# Designing an antibody Fv against RsfS

The target is the ribosomal silencing factor RsfS from a Deltaproteobacteria bacterium: MAPSRGREIREDKGVSLEKSLLVARLMQDKKAQDVVVLDLRELASFTDYFVICTGRSDRQVQAIAEHLEMELRALTFRPTAVEGLGAARWVLMDLGDVVVHIFQKEVREFYDLEGLWSDAPRLDLPPEFQSAGVEEEEDIGTEST

The starting Fv, with each chain numbered sequentially: VH: EVQLVESGGGLIQPGGSLRLSCAASGLTISDNNMHWVRQAPGKGLEWVSVLAKSGSASYADSVKGRFTISRNNSKNTLYLQMNSLRAEDTAIYYCARQRHLPLDSWGQGTLVTVSS VL: DIQMTQSPSSVSASVGDRVTITCRASQGFSFLLAWYQQKPGKAPQLLIYAGDSRASGVPPRFSGSGSGTDFTLTITSLQPEDFASYYCQQTNKDGSATFGGGTKVEIK

Structure prediction before any mutation:
């Protein structure tokens, strides 16, 4: 349902698309689940792309975030903001033209950003980006007793 | 049409307890994140609590330990159990639905007055 | 805790005026911000979500914008039905929400 878009994922889009695909690859390095790239360029003014993934635990969410932060800094992509590292339920990393979201599964379902922007084209990622999570671990939501 | 109807408000003395109800129609409580938000007379909105569709709950610091959010799925009803009530808990209490990010459906509220 | 500072606390305006209401957050992003309208004696209603998206049925004279921690609701060409209180709200990452203090828009 992205009729005039998404025929080719990365080739001619420029720096923002390449940054999004790099983030997705770095997420895969840490075995992130369900990596999705949303193209927001026609829908929102605050960024061009969301890159969203799931970590199985707070430790994996932190590991993904730290890996991204380290690798992106080495490439001179300095985040303007990073939020949520402490609790690691939802880490948000603002790269300007790309916003990174690293969720625990229940938290991803709670906010459902993908539903809010269901009209956004999703990039067709190469199969190696889509193979994570064949044996899913059960994600545990946070209790606030 | 989504409709949220709060009930159970009233006048109570400090230290007392009260249970608020929010009956829903046009939506299924367990498929949504459900919130309580309150508004003291003449004041602004204050978030109180959320019950996630998963069953996880969170509370504002001002009510943590005293209030408990819950639901009964067969009755499609959200609850707020309020214990150890204080004068500063006096407010209109709204229930509200969150499907994604915003609170996109609100009830009309029920008034709780805590006064000696 | 995230703090939301909303200003002004009230504004007197005439029909046809342009009204600007601001919120400043201690941290956050524009897409986490919503605006609500509350008419006297009524429950709040969603006006703007995700920083700049109008809820269903909201006329185009309402617009939201912002960057970093500064967020704005603008009403162009104020109408009689727009005299109400307005609240910003930020979605927090722990499931909670923080509201601004509110702005009452009154007829001059």

All structures and effects described here come from a prediction model rather than measurement, and real binding may differ.

## The light chain's second and third loops

What comes of changing L:serine 53 to lysine, where the serine in CDR-L2 has no steady target contact? (H: and L: mark the binder's heavy and light chains; unprefixed residues are the target's.)

Predicted affinity is about the same, so serine stays. The lysine rests against Trp117, but packing on Asp112 and Leu92 is lost elsewhere, which may offset the gain.

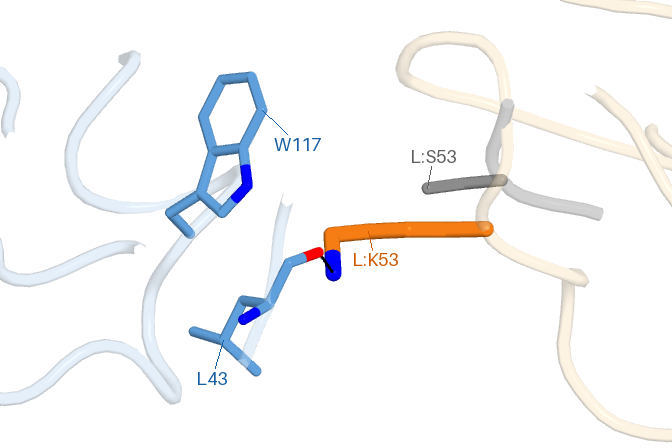
L:serine 53 to lysine near Leu43 and Trp117, with the old side chain gray, the new one orange and target residues blue. Throughout, dashed lines are the polar contacts of just the one model drawn; the description keeps to bonds found in a majority of the models.

L:Lys93 in CDR-L3 forms a salt bridge with Glu83 and packs against Glu83, Trp90 and Leu92. What does L:lysine 93 to methionine do?

It is predicted to strengthen binding greatly and enters the working design. Methionine gives up the salt bridge and Leu92, stays against Glu83 and Trp90, and hydrogen bonds to Tyr111 through its backbone. Nearby, L:Phe31 gains Trp90 and Leu113. An uncharged chain probably suits this largely hydrophobic patch better, since burying a charge can cost more than a salt bridge repays.

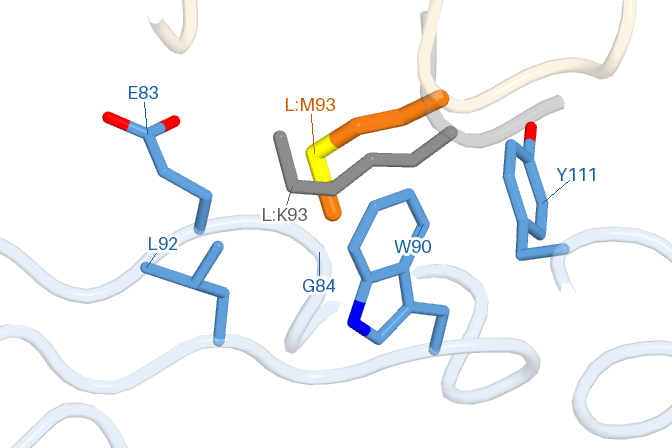
L:lysine 93 to methionine, with Glu83, Trp90, Leu92 and Tyr111.

In the same loop, L:Gly95 offers only a backbone hydrogen bond to Tyr111. How does L:glycine 95 to methionine fare?

Predicted affinity increases, and the substitution is carried forward. The hydrogen bond survives while the new side chain lies against Phe110, likely covering nonpolar surface that glycine leaves open.

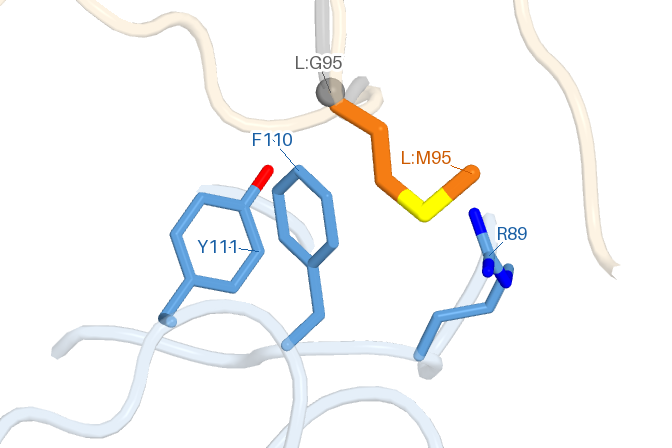
L:glycine 95 to methionine, with Arg89, Phe110 and Tyr111.

With that methionine touching Phe110 and bonding to Tyr111, what follows from L:methionine 95 to tyrosine?

The model expects essentially unchanged binding, and methionine remains. Tyrosine keeps the backbone bond, packs against Val107, Phe110 and Tyr111, and hydrogen bonds to Arg89, while L:Leu32 loses Tyr111. Both side chains cover Phe110, which may be what matters most here.

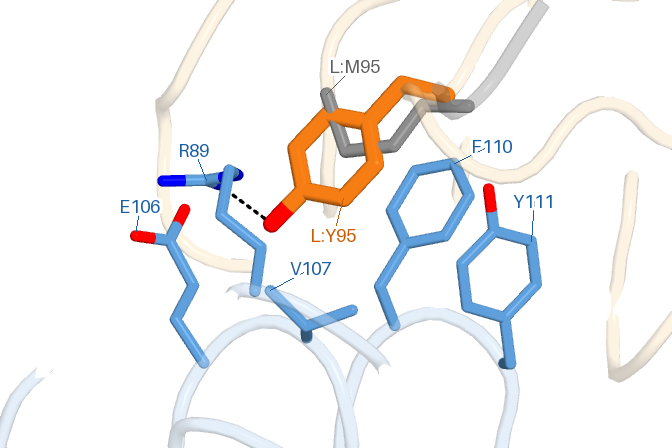
L:methionine 95 to tyrosine, with Arg89, Val107, Phe110 and Tyr111.

## Heavy-chain loops and CDR-L3

H:Leu101 in CDR-H3 just grazes Leu116, while L:Met93 touches Glu83 and Trp90 and bonds to Tyr111. What if one step combines H:leucine 101 to threonine with L:methionine 93 to leucine?

The pair is predicted to weaken binding and is dropped. Threonine only brushes Tyr111, Leu113 and Leu116. L:Leu93 retains the packing but lacks the backbone bond, and H:Gln98 loses its bond to the Phe110 backbone. A polar residue on a hydrophobic patch could be responsible, as could a less adaptable branched chain at L:93; the step cannot separate them.

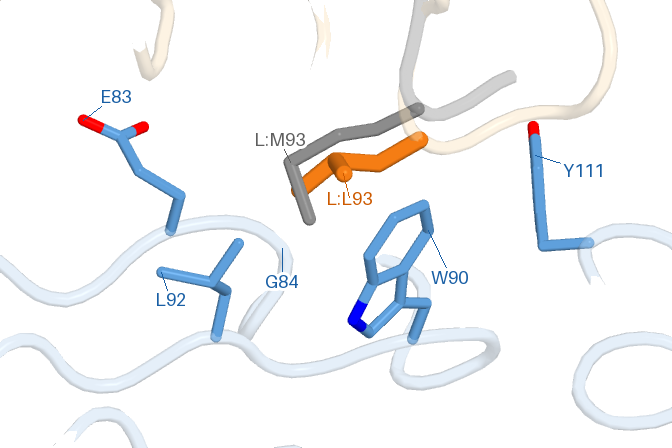
L:methionine 93 to leucine, with Glu83, Trp90, Leu92 and Tyr111.

What about H:asparagine 32 to histidine together with H:serine 56 to threonine? The asparagine, in CDR-H1, has no steady target contact, and the serine, in CDR-H2, hydrogen bonds to Glu106.

Predicted affinity increases, and both join the working design. Histidine makes no steady contact either, and threonine preserves the bond. The gains appear in CDR-H3, where H:His100 meets Leu116 and H:Leu101 meets Tyr111 and Leu113, although the light chain loses some packing. The loops may settle differently, but neither substitution can be credited alone.

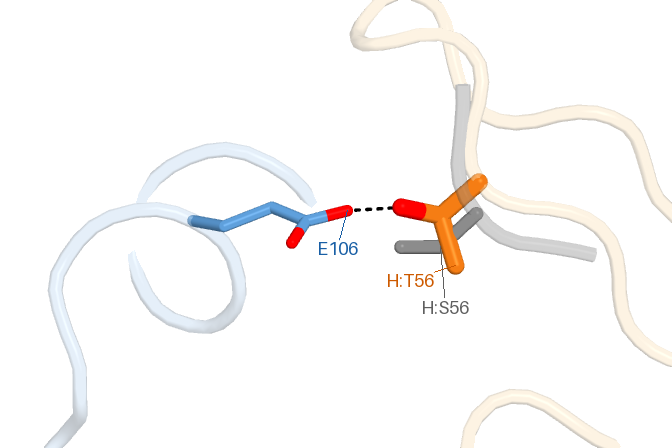
H:serine 56 to threonine, with Glu106.

## CDR-L1 and CDR-L2

L:Phe31 in CDR-L1 sits among Phe46, Phe50, Trp90, Leu92, His101 and Trp117. What is the effect of L:phenylalanine 31 to tyrosine?

It is predicted to weaken binding, so phenylalanine stays. Of those neighbors, tyrosine holds only Phe46 and Phe50. The pocket is mostly nonpolar and seems to accommodate the added hydroxyl poorly.

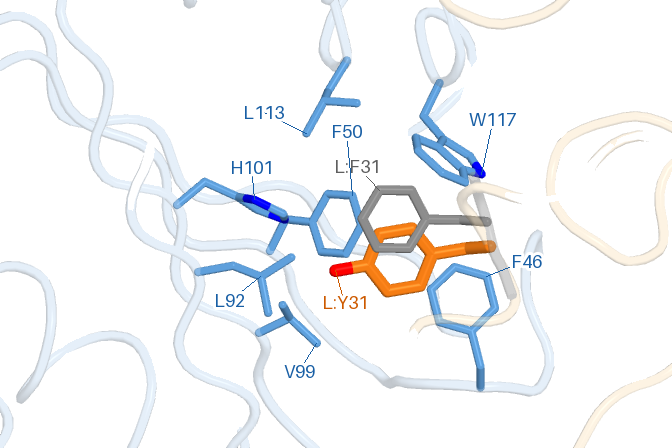
L:phenylalanine 31 to tyrosine, with Phe46, Phe50, Leu92, His101 and Trp117.

L:Ser53 still has no steady partner on the target. Does L:serine 53 to threonine make a difference?

Predicted affinity hardly moves, and serine is retained. Threonine finds no lasting contact either. Together with the lysine result, this suggests a tolerant position at the rim.

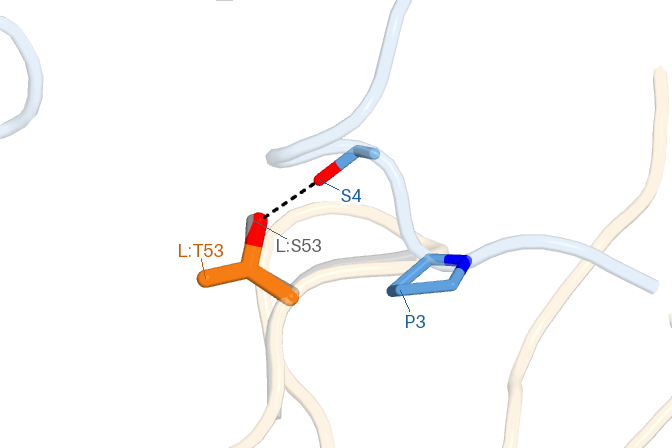
L:serine 53 to threonine, with Pro3 and Ser4.

Back in the pocket running from Phe46 to Trp117, how does L:phenylalanine 31 to arginine turn out?

Predicted affinity decreases, and the working design is unchanged. Arginine packs only against Phe46, though L:Leu32 and L:Ala50 pick up Trp117. As with tyrosine, the likely trouble is a longer, more polar side chain in a site suited to a plain aromatic ring.

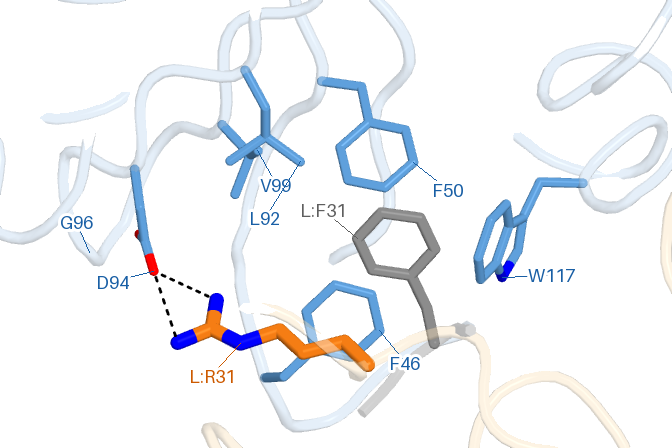
L:phenylalanine 31 to arginine, with Phe46, Phe50, Leu92, Asp94 and Trp117.

L:Asp52 in CDR-L2 makes only a glancing contact with Ser45. What happens with L:aspartate 52 to serine?

Binding is predicted to stay much the same, and aspartate is kept. Serine has no steady contact, so the aspartate's charge and its brush with Ser45 appear to contribute little.

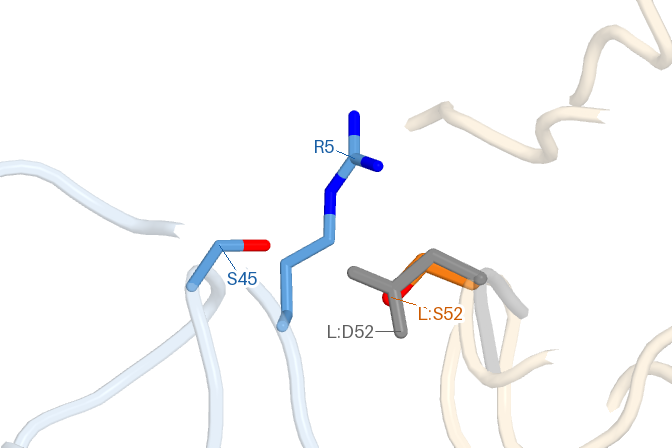
L:aspartate 52 to serine, with Arg5 and Ser45.

## The heavy chain around Phe110

H:Asn33 in CDR-H1 packs against Phe110 and hydrogen bonds to its backbone. What does H:asparagine 33 to leucine bring?

Predicted affinity decreases sharply, and asparagine stays. Leucine touches Phe110 and Tyr111, but its side chain cannot hydrogen bond. CDR-H2 also loosens: H:Val50 leaves Phe110, and H:Ser54 and H:Thr56 lose contacts with Glu106. Similar size is apparently not enough without the amide.

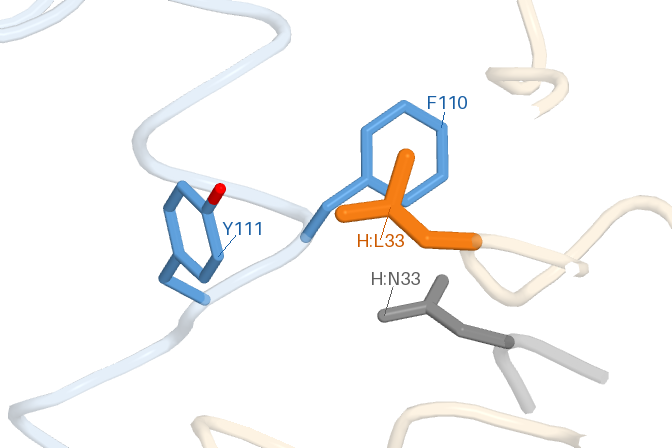
H:asparagine 33 to leucine, with Phe110 and Tyr111.

Starting again from the asparagine bonded to Phe110, what of H:asparagine 33 to arginine?

This is predicted to weaken binding greatly and is set aside. The model cannot place the complex with confidence, so no new contacts can be described. Arginine can donate hydrogen bonds, but is plausibly too long to reproduce this one.

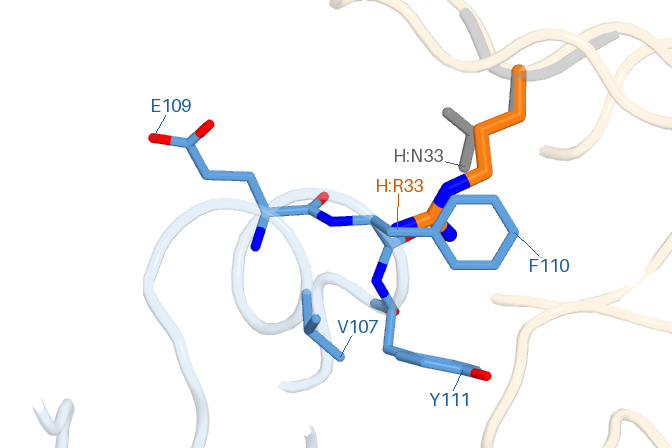
H:asparagine 33 to arginine, overlaid on the earlier design's pose, with Val107, Glu109, Phe110 and Tyr111.

H:Ala52 in CDR-H2 also lies against Phe110. Where does H:alanine 52 to tyrosine lead?

Predicted affinity decreases steeply, so alanine remains. Again no reliable pose emerges. One reasonable inference is that a ring cannot fit where a methyl group already meets Phe110.

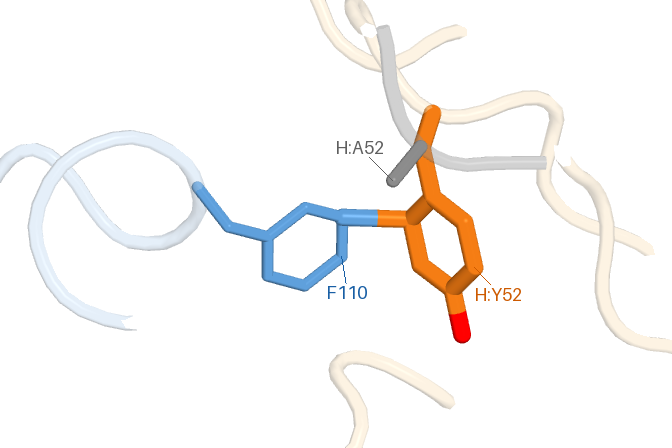
H:alanine 52 to tyrosine, with Phe110.

How does H:asparagine 33 to tryptophan compare with the asparagine's packing and hydrogen bond at Phe110?

It is predicted to weaken binding severely and is not adopted. Tryptophan contacts Glu106 and Phe110 without making the bond. H:Val50 and H:Ala52 both lose Phe110, and H:Ser54 no longer packs on Glu106, suggesting that the bulky ring displaces its neighbors.

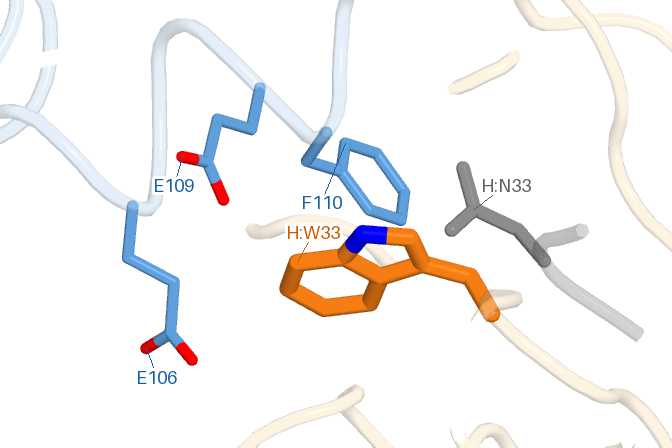
H:asparagine 33 to tryptophan, with Glu106, Glu109 and Phe110.

## The first loop of each chain

L:Phe29 in CDR-L1 rests on Glu83 and Leu92. What results from L:phenylalanine 29 to leucine?

Predicted affinity holds roughly steady, and phenylalanine stays. Leucine keeps Leu92 and gives up Glu83, so a smaller hydrophobic side chain seems sufficient here.

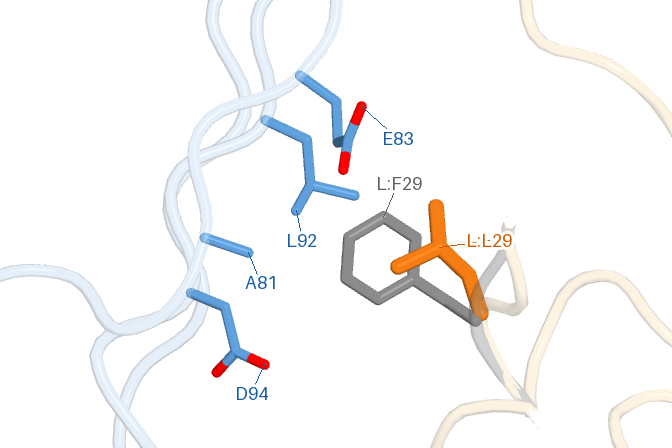
L:phenylalanine 29 to leucine, with Ala81, Glu83, Leu92 and Asp94.

And H:asparagine 33 to glycine, which removes the side chain that touches and bonds to Phe110?

A large decrease in affinity is predicted, and asparagine is retained. Glycine scarcely reaches Phe110; H:Gln98 loses its bond to that residue's backbone, and L:Met93 its bond to Tyr111, despite new contacts elsewhere. Crowding cannot explain this case. All four replacements point instead to a need for asparagine's precisely placed hydrogen bond.

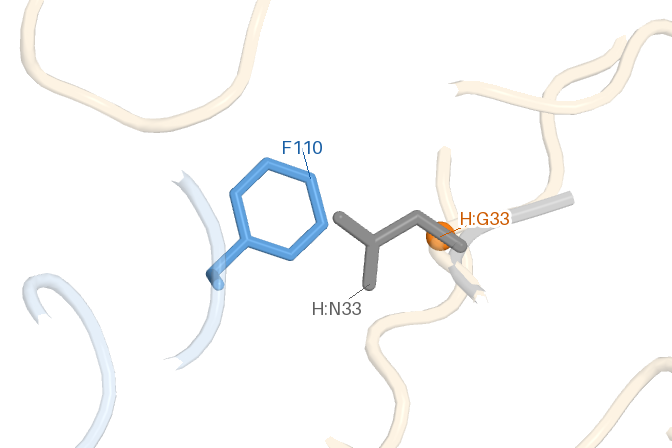
H:asparagine 33 to glycine, with Phe110.

## The resulting interface

The best design carries L:Met93, L:Met95, H:His32 and H:Thr56. Its interface is modelled with confidence, and it is predicted to bind far more strongly than the starting Fv.

Its sequence is: VH: EVQLVESGGGLIQPGGSLRLSCAASGLTISDHNMHWVRQAPGKGLEWVSVLAKSGTASYADSVKGRFTISRNNSKNTLYLQMNSLRAEDTAIYYCARQRHLPLDSWGQGTLVTVSS VL: DIQMTQSPSSVSASVGDRVTITCRASQGFSFLLAWYQQKPGKAPQLLIYAGDSRASGVPPRFSGSGSGTDFTLTITSLQPEDFASYYCQQTNMDMSATFGGGTKVEIK

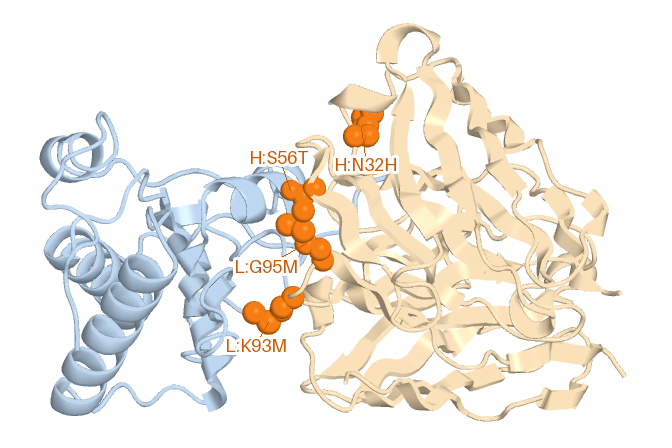
The whole complex, with the target pale blue, the binder pale orange and side chains that differ from the start as orange spheres.

What does RsfS want from a binder?

The predictions favor a close fit around Phe110 and Tyr111. Asparagine at H:33 and glutamine at H:98 bond to the Phe110 backbone, while H:Val50 and the small H:Ala52 meet its side. CDR-L3 bonds to Tyr111 through its backbone and does well with methionine at L:93, beside Trp90, and methionine or tyrosine at L:95, over Phe110.

The other favored anchor is phenylalanine at L:31, in the pocket lined by Phe46, Phe50, Trp90, Leu92 and Trp117. In support, hydroxyls at H:54 and H:56 bond to Glu106, H:His100 bonds to Asp112, and H:Leu101 covers Tyr111, Leu113 and Leu116. L:29, L:52 and L:53 tolerate the substitutions tried.

The predictions argue against replacing H:Asn33, adding bulk at H:52, putting polar or charged groups at L:31, and keeping lysine at L:93 for the sake of its salt bridge.